# Mutating an antibody Fv against a Brevibacillus sigma factor

Target, a Brevibacillus sigma factor or one domain of it: MKGCERLGKVGLEDVYQLHVNDIYRYLFRLTRDERLAEDLTQETFCRAFSSLDDYRGEKVRPWLFKVAYHAFVDGKRCGSCGGRKASDEQG

Starting antibody Fv: VH: QVQLVQSGAEVKKPGASVKVSCKASGYTSRLRHRHWVRQAPGQGLEWMGWISGFFPFTNYTQMFQGRVTMTRDTSISTAYMEVSRLRSDDTAVYYCARTRGFTLRENAMDVWGKGTTVTVSS VL: QSALTQPPSASGSPGQSVTISCTGTSSDVGDYNEVSWYQQHPGKAPKLMIYEVSKRPSGVPDRFSGSKSGNTASLTVSGLQAEDEADYYCSSLTSNNNWVFGGGTKLTVL

The predicted pose of the binder on its target:
């Protein structure tokens, strides 16, 4: 993913280092699946860093949680992927 | 269980380059960093640098700046370390390791490869 | 020259306790809780014994313990056994986000 591979700015790395564990814990609470939570955490930071022009100067942490939630919701739309379909609330 | 499988031993002449691979087998998050650590015969452990498993970030110790390149291929869960302009004092076992957590502050090296012996002789 | 100072050797008899020190600065040991300890037997890769100063990974016996006071971290090995004979390295992250290892301590079980 091009946005993920273009990360070289110290500020972006600092944002990642400061928030990655909180984003992971949030997504793990939602998914109860370590592997899925790690994949969604990765997706969250890919989206956030690729979509910096959508950032409007709000605090970074609430913005990251919004991105994480949207990544989770999008993952639920692929509800037939793997064994999580049985509890699905398809949108 | 995660294992780190390293490429085989190398014998090189001074001035050559060596590229060592380190493939993760089993599940490992792309968020975890890969470290490279070397150990010359009879000596202690020497940290060389790290590469992010996900982002294209690298950090090398000053001694290896300009001679070391760390790269990755995330599609096959493999990290690479290349040392150029080899000298006889680069003879060592080169280990790769991954971090326990996702950040530099939480990242003890909890899984180690078995090491790759690189011998530099004239 | 390592930035973290360890004694070059330590020894104890079976059943005794040995403590290995690792002294750095406030910026690599004192202010942070990121000291780790590695055991290395001859010809083998290092094995993580202690992380975050005092935590044990699964599978490491509780006779291995870690602590920190000021700029000095300590590894204590109690109830010494023959298989504890190995080299032990401390490690920490520096203020420049580089890792550093101590020089290593050869533990001999008498």

The site is mostly helical, spanning Leu12 to Tyr24 and Arg35 to Phe49, and mixes exposed aromatic residues with polar and acidic ones. Heavy- and light-chain residues take the prefixes H: and L:, while target residues have none. Numbering is sequential along each chain and follows no antibody scheme.

All complexes here are computed models, so every binding outcome is a prediction rather than a measurement. Each variant is built on, and compared with, the running best, initially the starting design.

## H:Leu31 to Phe and H:Pro56 to Phe

H:Leu31, in CDR-H1, packs against Tyr16, Thr41 and Gln42; H:Pro56, in CDR-H2, has no consistent contact. With phenylalanine at both, the variant ranks worse and cannot be placed confidently. Crowding at H:31 or loss of proline's backbone restraint could be responsible.

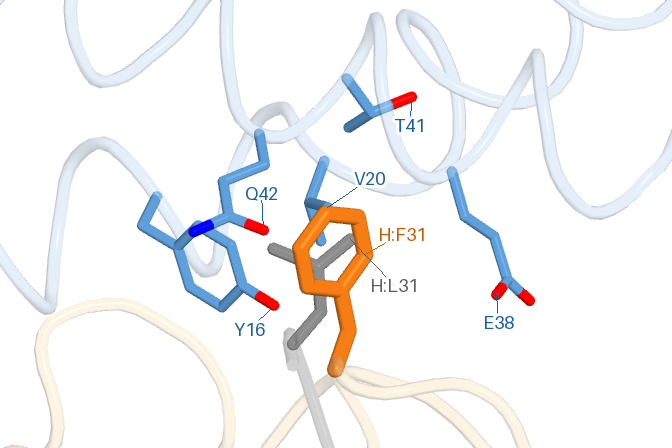
H:Leu31 to Phe near Tyr16, Thr41 and Gln42, with the old side chain gray, the new one orange and target residues blue. Dashes in these pictures mark polar contacts in a single prediction; the text goes by what most predictions agree on, which may be fewer bonds.

## H:Phe54 to His and H:Phe57 to Leu

In CDR-H2, H:Phe54 rests on Cys46, and H:Phe57 on Leu7 and Glu13. The pair of mutations ranks worse, leaving the binding mode uncertain. A more polar ring and a smaller side chain may each weaken nonpolar packing.

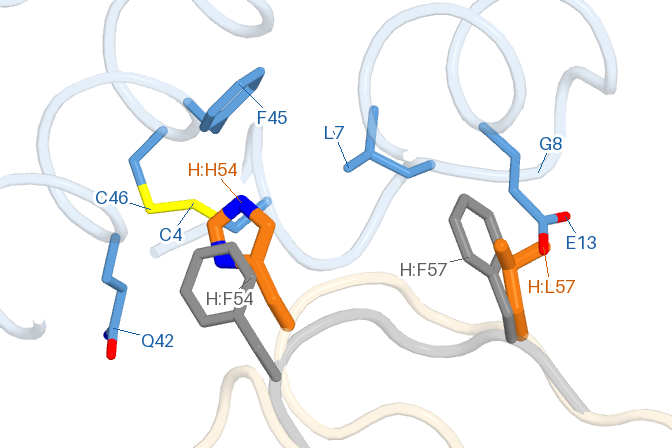
H:Phe54 to His and H:Phe57 to Leu, overlaid on the earlier pose near Leu7, Glu13 and Cys46.

## H:Tyr27 to Trp

H:Tyr27, in CDR-H1, lies against Arg35 and Glu38 and hydrogen-bonds to the latter. Tryptophan ranks better and becomes the running best. It gives up the hydrogen bond but extends its packing to Asp39, suggesting that the broader ring more than compensates.

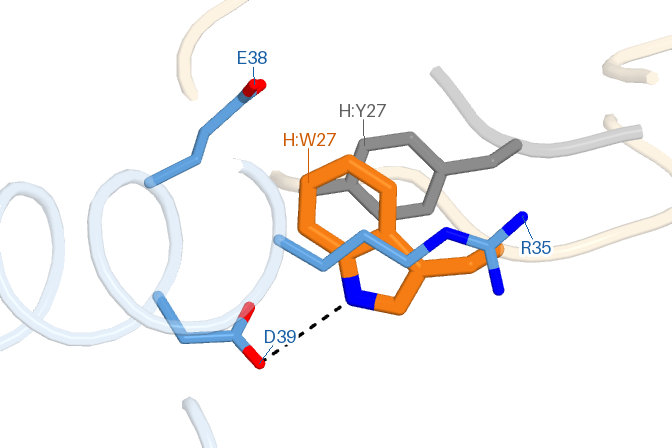
H:Tyr27 to Trp beside Arg35, Glu38 and Asp39.

## H:Leu31 to Phe and H:Arg32 to Met

H:Leu31 now touches Glu38 as well as Tyr16, Thr41 and Gln42, while H:Arg32 forms a salt bridge with Glu38. This variant ranks far worse, with no reliable pose. Neutral methionine cannot sustain the salt bridge, although the bulkier phenylalanine may share the blame.

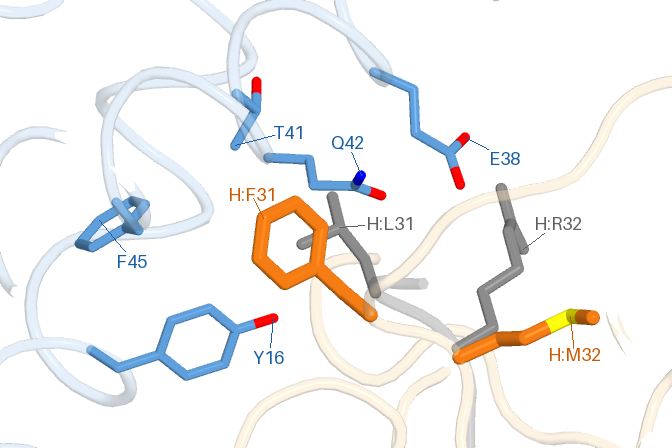
H:Leu31 to Phe and H:Arg32 to Met, overlaid on the earlier pose near Tyr16, Glu38 and Gln42.

## H:Arg32 to Tyr

Here only the arginine paired with Glu38 changes. The result ranks far worse, and the model finds no convincing placement. Both replacements of H:Arg32 remove its positive charge, so the salt bridge probably anchors the interface.

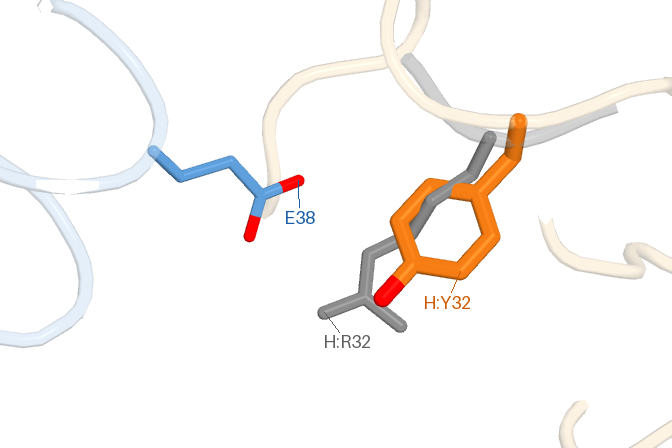
H:Arg32 to Tyr, overlaid on the earlier pose beside Glu38.

## H:Leu104 to Gly

H:Leu104, in CDR-H3, hydrogen-bonds to Gln17 through its backbone. Glycine ranks about the same, so leucine stays. The pose shifts, with H:Phe55 taking over Phe45 from H:Phe54, but the backbone bond survives, which may explain why the side chain matters little.

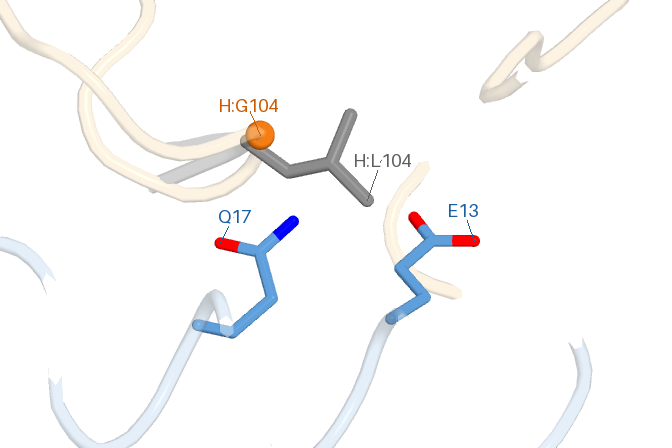
H:Leu104 to Gly near Glu13 and Gln17.

## H:Ser29 to Thr and H:Arg30 to Tyr

In CDR-H1, H:Ser29 touches and hydrogen-bonds to Glu38; H:Arg30 packs against Gln42 and bonds to it through the backbone. Ranking better, this variant is carried forward. Threonine keeps the hydrogen bond and also reaches Asp39 and Gln42, tyrosine preserves arginine's contacts, and H:Trp27 leaves Arg35. Threonine's extra methyl plausibly improves the fit, but neither mutation is tested alone.

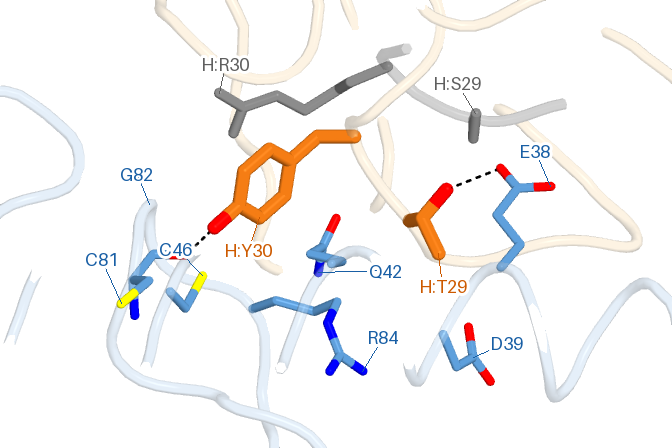
H:Ser29 to Thr and H:Arg30 to Tyr near Glu38, Asp39 and Gln42.

## H:Tyr30 to Leu and H:Leu31 to Asn

H:Tyr30 holds Gln42, while H:Leu31 sits among Tyr16, Thr41 and Gln42. The double mutant ranks far worse and has no trustworthy pose. Asparagine's polar amide may suit this niche poorly, though losing the neighboring ring could also count.

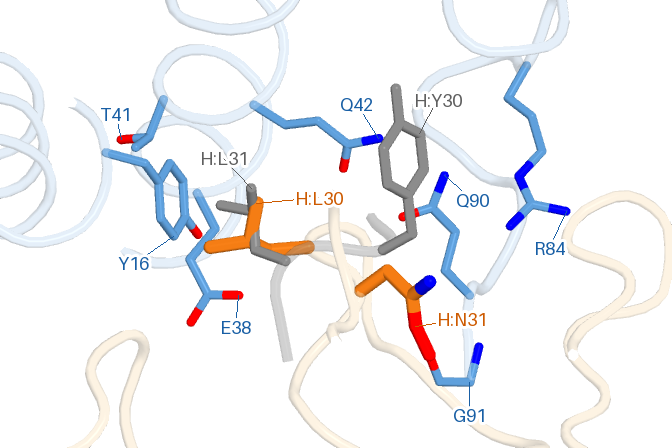
H:Tyr30 to Leu and H:Leu31 to Asn near Tyr16, Thr41 and Gln42.

## H:Thr28 to Glu

H:Thr28, in CDR-H1, only grazes Asp39 and Arg84. With glutamate, the design ranks worse. The new residue finds no lasting partner, and the pose shifts, bringing H:Trp27 against Arg35 and Asp39. An added negative charge may be unwelcome so near Asp39.

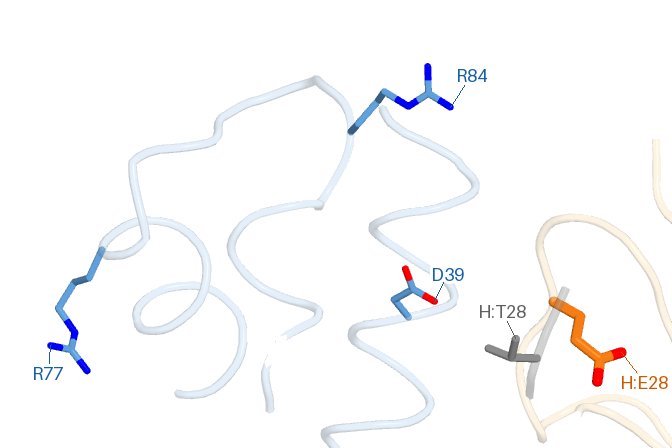
H:Thr28 to Glu near Asp39, Arg77 and Arg84.

## H:Thr103 to Ile

H:Thr103, in CDR-H3, lightly brushes Gln17, Val20 and Asn21. Isoleucine ranks far worse. Yet it packs against Gln17, and H:Trp27 gains contact with Arg35 and Asp39, so the contacts do not explain the drop. A small hydroxyl-bearing residue may better suit the nearby amides.

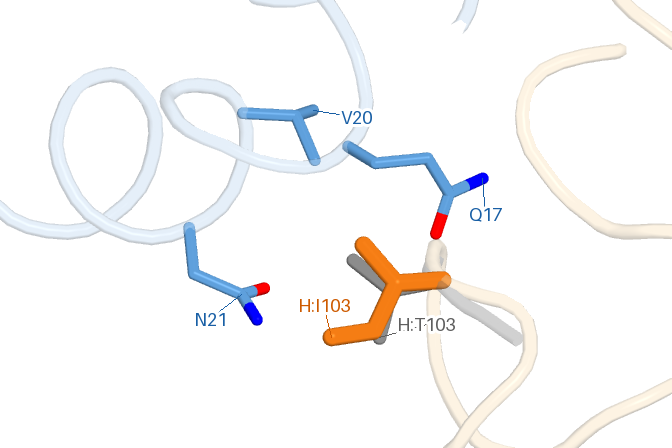
H:Thr103 to Ile beside Gln17, Val20 and Asn21.

## H:Thr29 to Val

H:Thr29 hydrogen-bonds to Glu38 and packs against Glu38, Asp39 and Gln42. Valine ranks worse. It still touches both acidic residues but loses the hydrogen bond and the Gln42 contact. Because the two side chains have nearly the same shape, the missing hydroxyl is the likely cause.

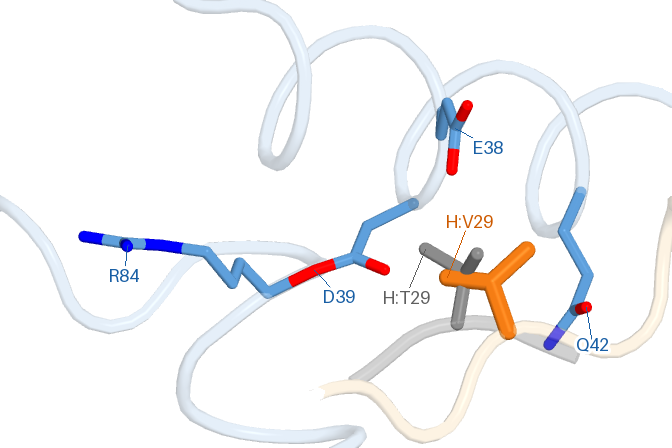
H:Thr29 to Val beside Glu38, Asp39 and Gln42.

## H:Thr28 to Leu and H:Phe57 to Leu

H:Thr28 skims Asp39 and Arg84, and H:Phe57 leans on Glu13. Leucine at both positions ranks worse. H:Leu28 scarcely meets Asp39 and H:Leu57 scarcely meets Glu13, although H:Trp27 regains Arg35. Reduced packing at H:57 is a plausible cost, but H:28 may contribute.

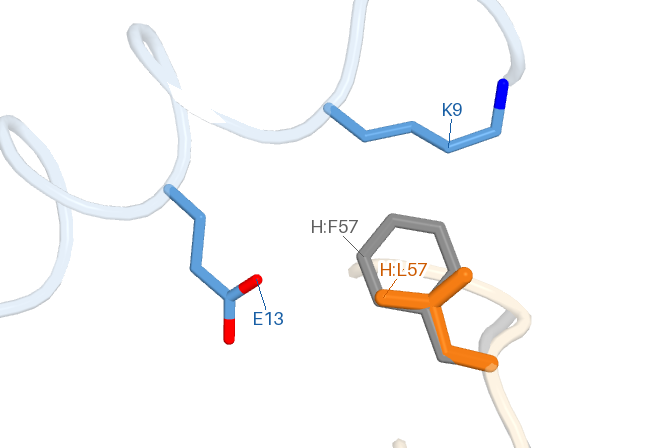
H:Phe57 to Leu near Lys9 and Glu13.

## H:Thr29 to Val and H:Phe54 to Leu

H:Thr29 supplies its hydrogen bond to Glu38, while H:Phe54 now contacts Tyr16, Phe45, Cys46 and Phe49. Together the mutations rank far worse. The hydrogen bond disappears and, in a shifted pose, H:Leu54 touches only Tyr16 and Gln42. The drop exceeds that for valine alone, suggesting that the lost ring is costly in this setting.

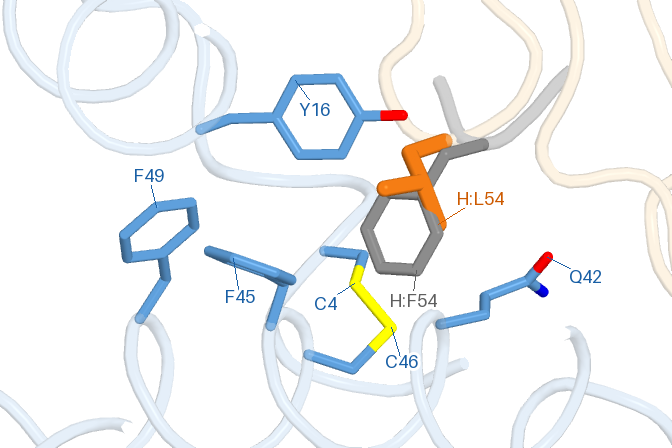
H:Phe54 to Leu near Tyr16, Gln42, Phe45, Cys46 and Phe49.

## H:Leu31 to Gln

This mutation changes only the leucine nestled against Tyr16, Thr41 and Gln42. Glutamine ranks far worse, and no dependable pose emerges. Alongside the asparagine and phenylalanine variants, this suggests a niche that favors a nonpolar side chain of moderate size.

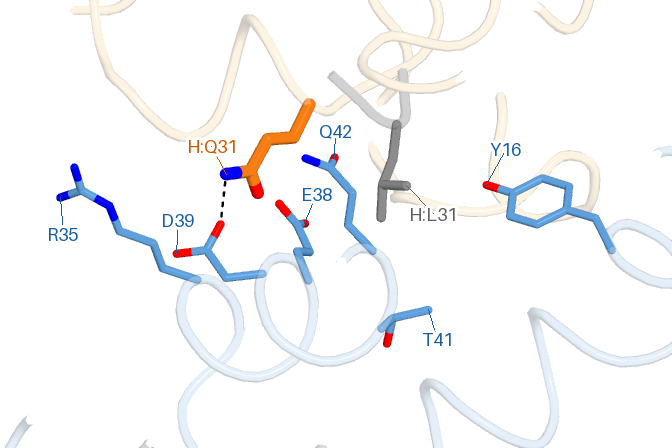
H:Leu31 to Gln near Tyr16, Thr41 and Gln42.

## H:Thr29 to Tyr

H:Thr29 fits against Glu38, Asp39 and Gln42, hydrogen-bonding to Glu38. The tyrosine variant ranks far worse. The pose shifts and the ring hardly reaches Glu38. A hydroxyl alone seems insufficient; it probably must sit close to the backbone, as in serine or threonine.

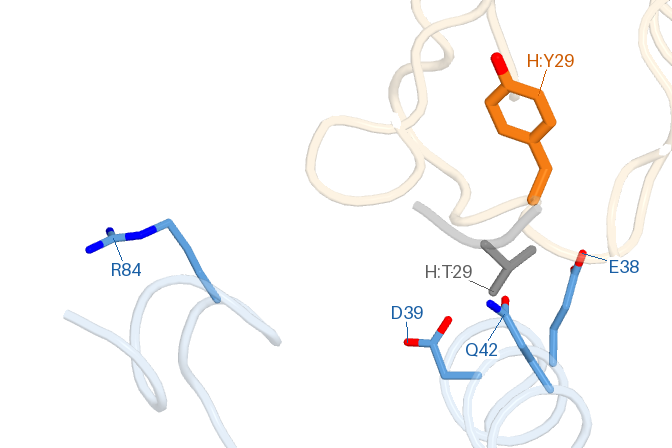
H:Thr29 to Tyr near Glu38, Asp39 and Gln42.

## H:Trp27 to Asn and H:Phe54 to Tyr

H:Trp27 by now only brushes Glu38, whereas H:Phe54 is packed among Tyr16, Phe45, Cys46 and Phe49. The combination ranks far worse, with its placement unresolved. Removing the large ring at H:27 or pushing a hydroxyl into a largely nonpolar patch could explain this.

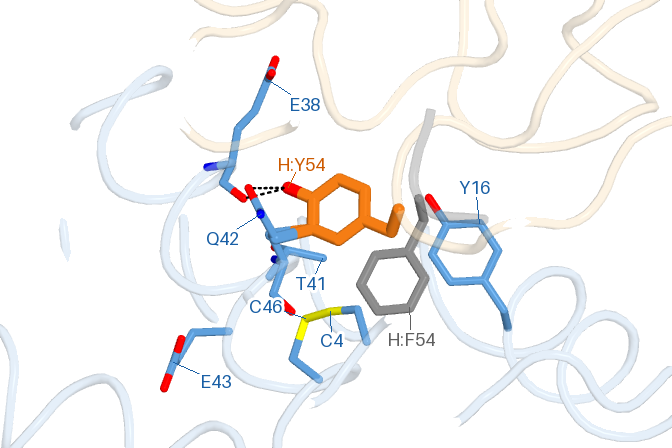
H:Phe54 to Tyr near Tyr16, Gln42 and Cys46.

## H:Ser52 to Leu and H:Phe54 to Leu

H:Ser52, in CDR-H2, has no stable contact, and H:Phe54 lies against Tyr16, Phe45, Cys46 and Phe49. This variant ranks better and becomes the running best. Both leucines pack on Tyr16, with H:Leu54 also touching Gln42. As the pose shifts, H:Leu31 gains a backbone hydrogen bond to Tyr16 and H:Phe57 reaches Leu12, while H:Phe55 leaves Leu12, Glu13 and Tyr16. H:Leu52 may compensate for the smaller residue at H:54, although neither mutation is isolated.

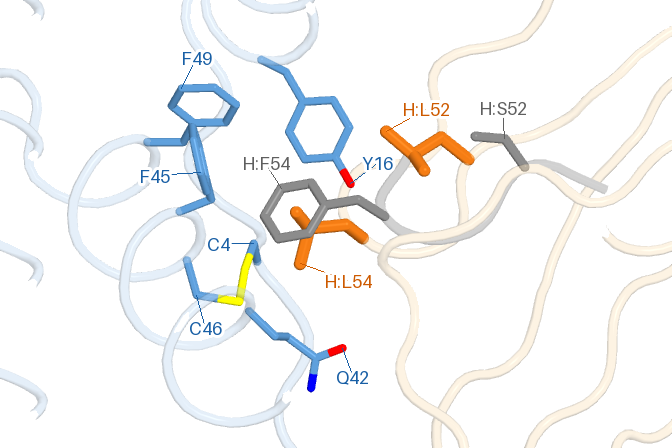
H:Ser52 to Leu and H:Phe54 to Leu near Tyr16, Gln42 and Phe45.

## The final design

The last variant is the overall best, carrying H:Tyr27 to Trp, H:Ser29 to Thr, H:Arg30 to Tyr, H:Ser52 to Leu and H:Phe54 to Leu. It ranks far better than the start, and its interface is predicted with confidence.

Final sequence: VH: QVQLVQSGAEVKKPGASVKVSCKASGWTTYLRHRHWVRQAPGQGLEWMGWILGLFPFTNYTQMFQGRVTMTRDTSISTAYMEVSRLRSDDTAVYYCARTRGFTLRENAMDVWGKGTTVTVSS VL: QSALTQPPSASGSPGQSVTISCTGTSSDVGDYNEVSWYQQHPGKAPKLMIYEVSKRPSGVPDRFSGSKSGNTASLTVSGLQAEDEADYYCSSLTSNNNWVFGGGTKLTVL

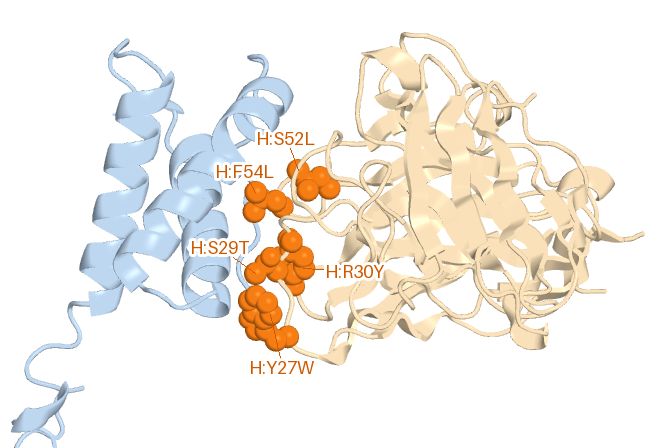
The final complex, with the target pale blue, the binder pale orange and side chains that differ from the start as orange spheres.

## What this target wants from a binder

The predictions favor a heavy-chain interface centered on Glu38, Gln42 and Tyr16. Around Glu38, they prefer a positive charge at H:32, a short hydroxyl-bearing residue at H:29 and a broad ring at H:27. H:Tyr30 holds Gln42, and leucine at H:31 fits between Gln42 and Tyr16.

CDR-H2 supplies nonpolar packing: paired leucines at H:52 and H:54 cover Tyr16, H:Phe55 meets Cys4 and Phe49, and H:Phe57 meets Leu12 and Glu13. In CDR-H3, H:Phe102 rests on Val20, Tyr24 and Glu38, H:Thr103 and the H:104 backbone engage Gln17, and H:Glu106 hydrogen-bonds to Asn21.

The models disfavor neutralizing H:32, making H:31 polar, removing the hydroxyl or adding a ring at H:29, and placing glutamate at H:28 or isoleucine at H:103. Phenylalanine at H:31 and leucine at H:57 also look unpromising, though both appear only in double mutants.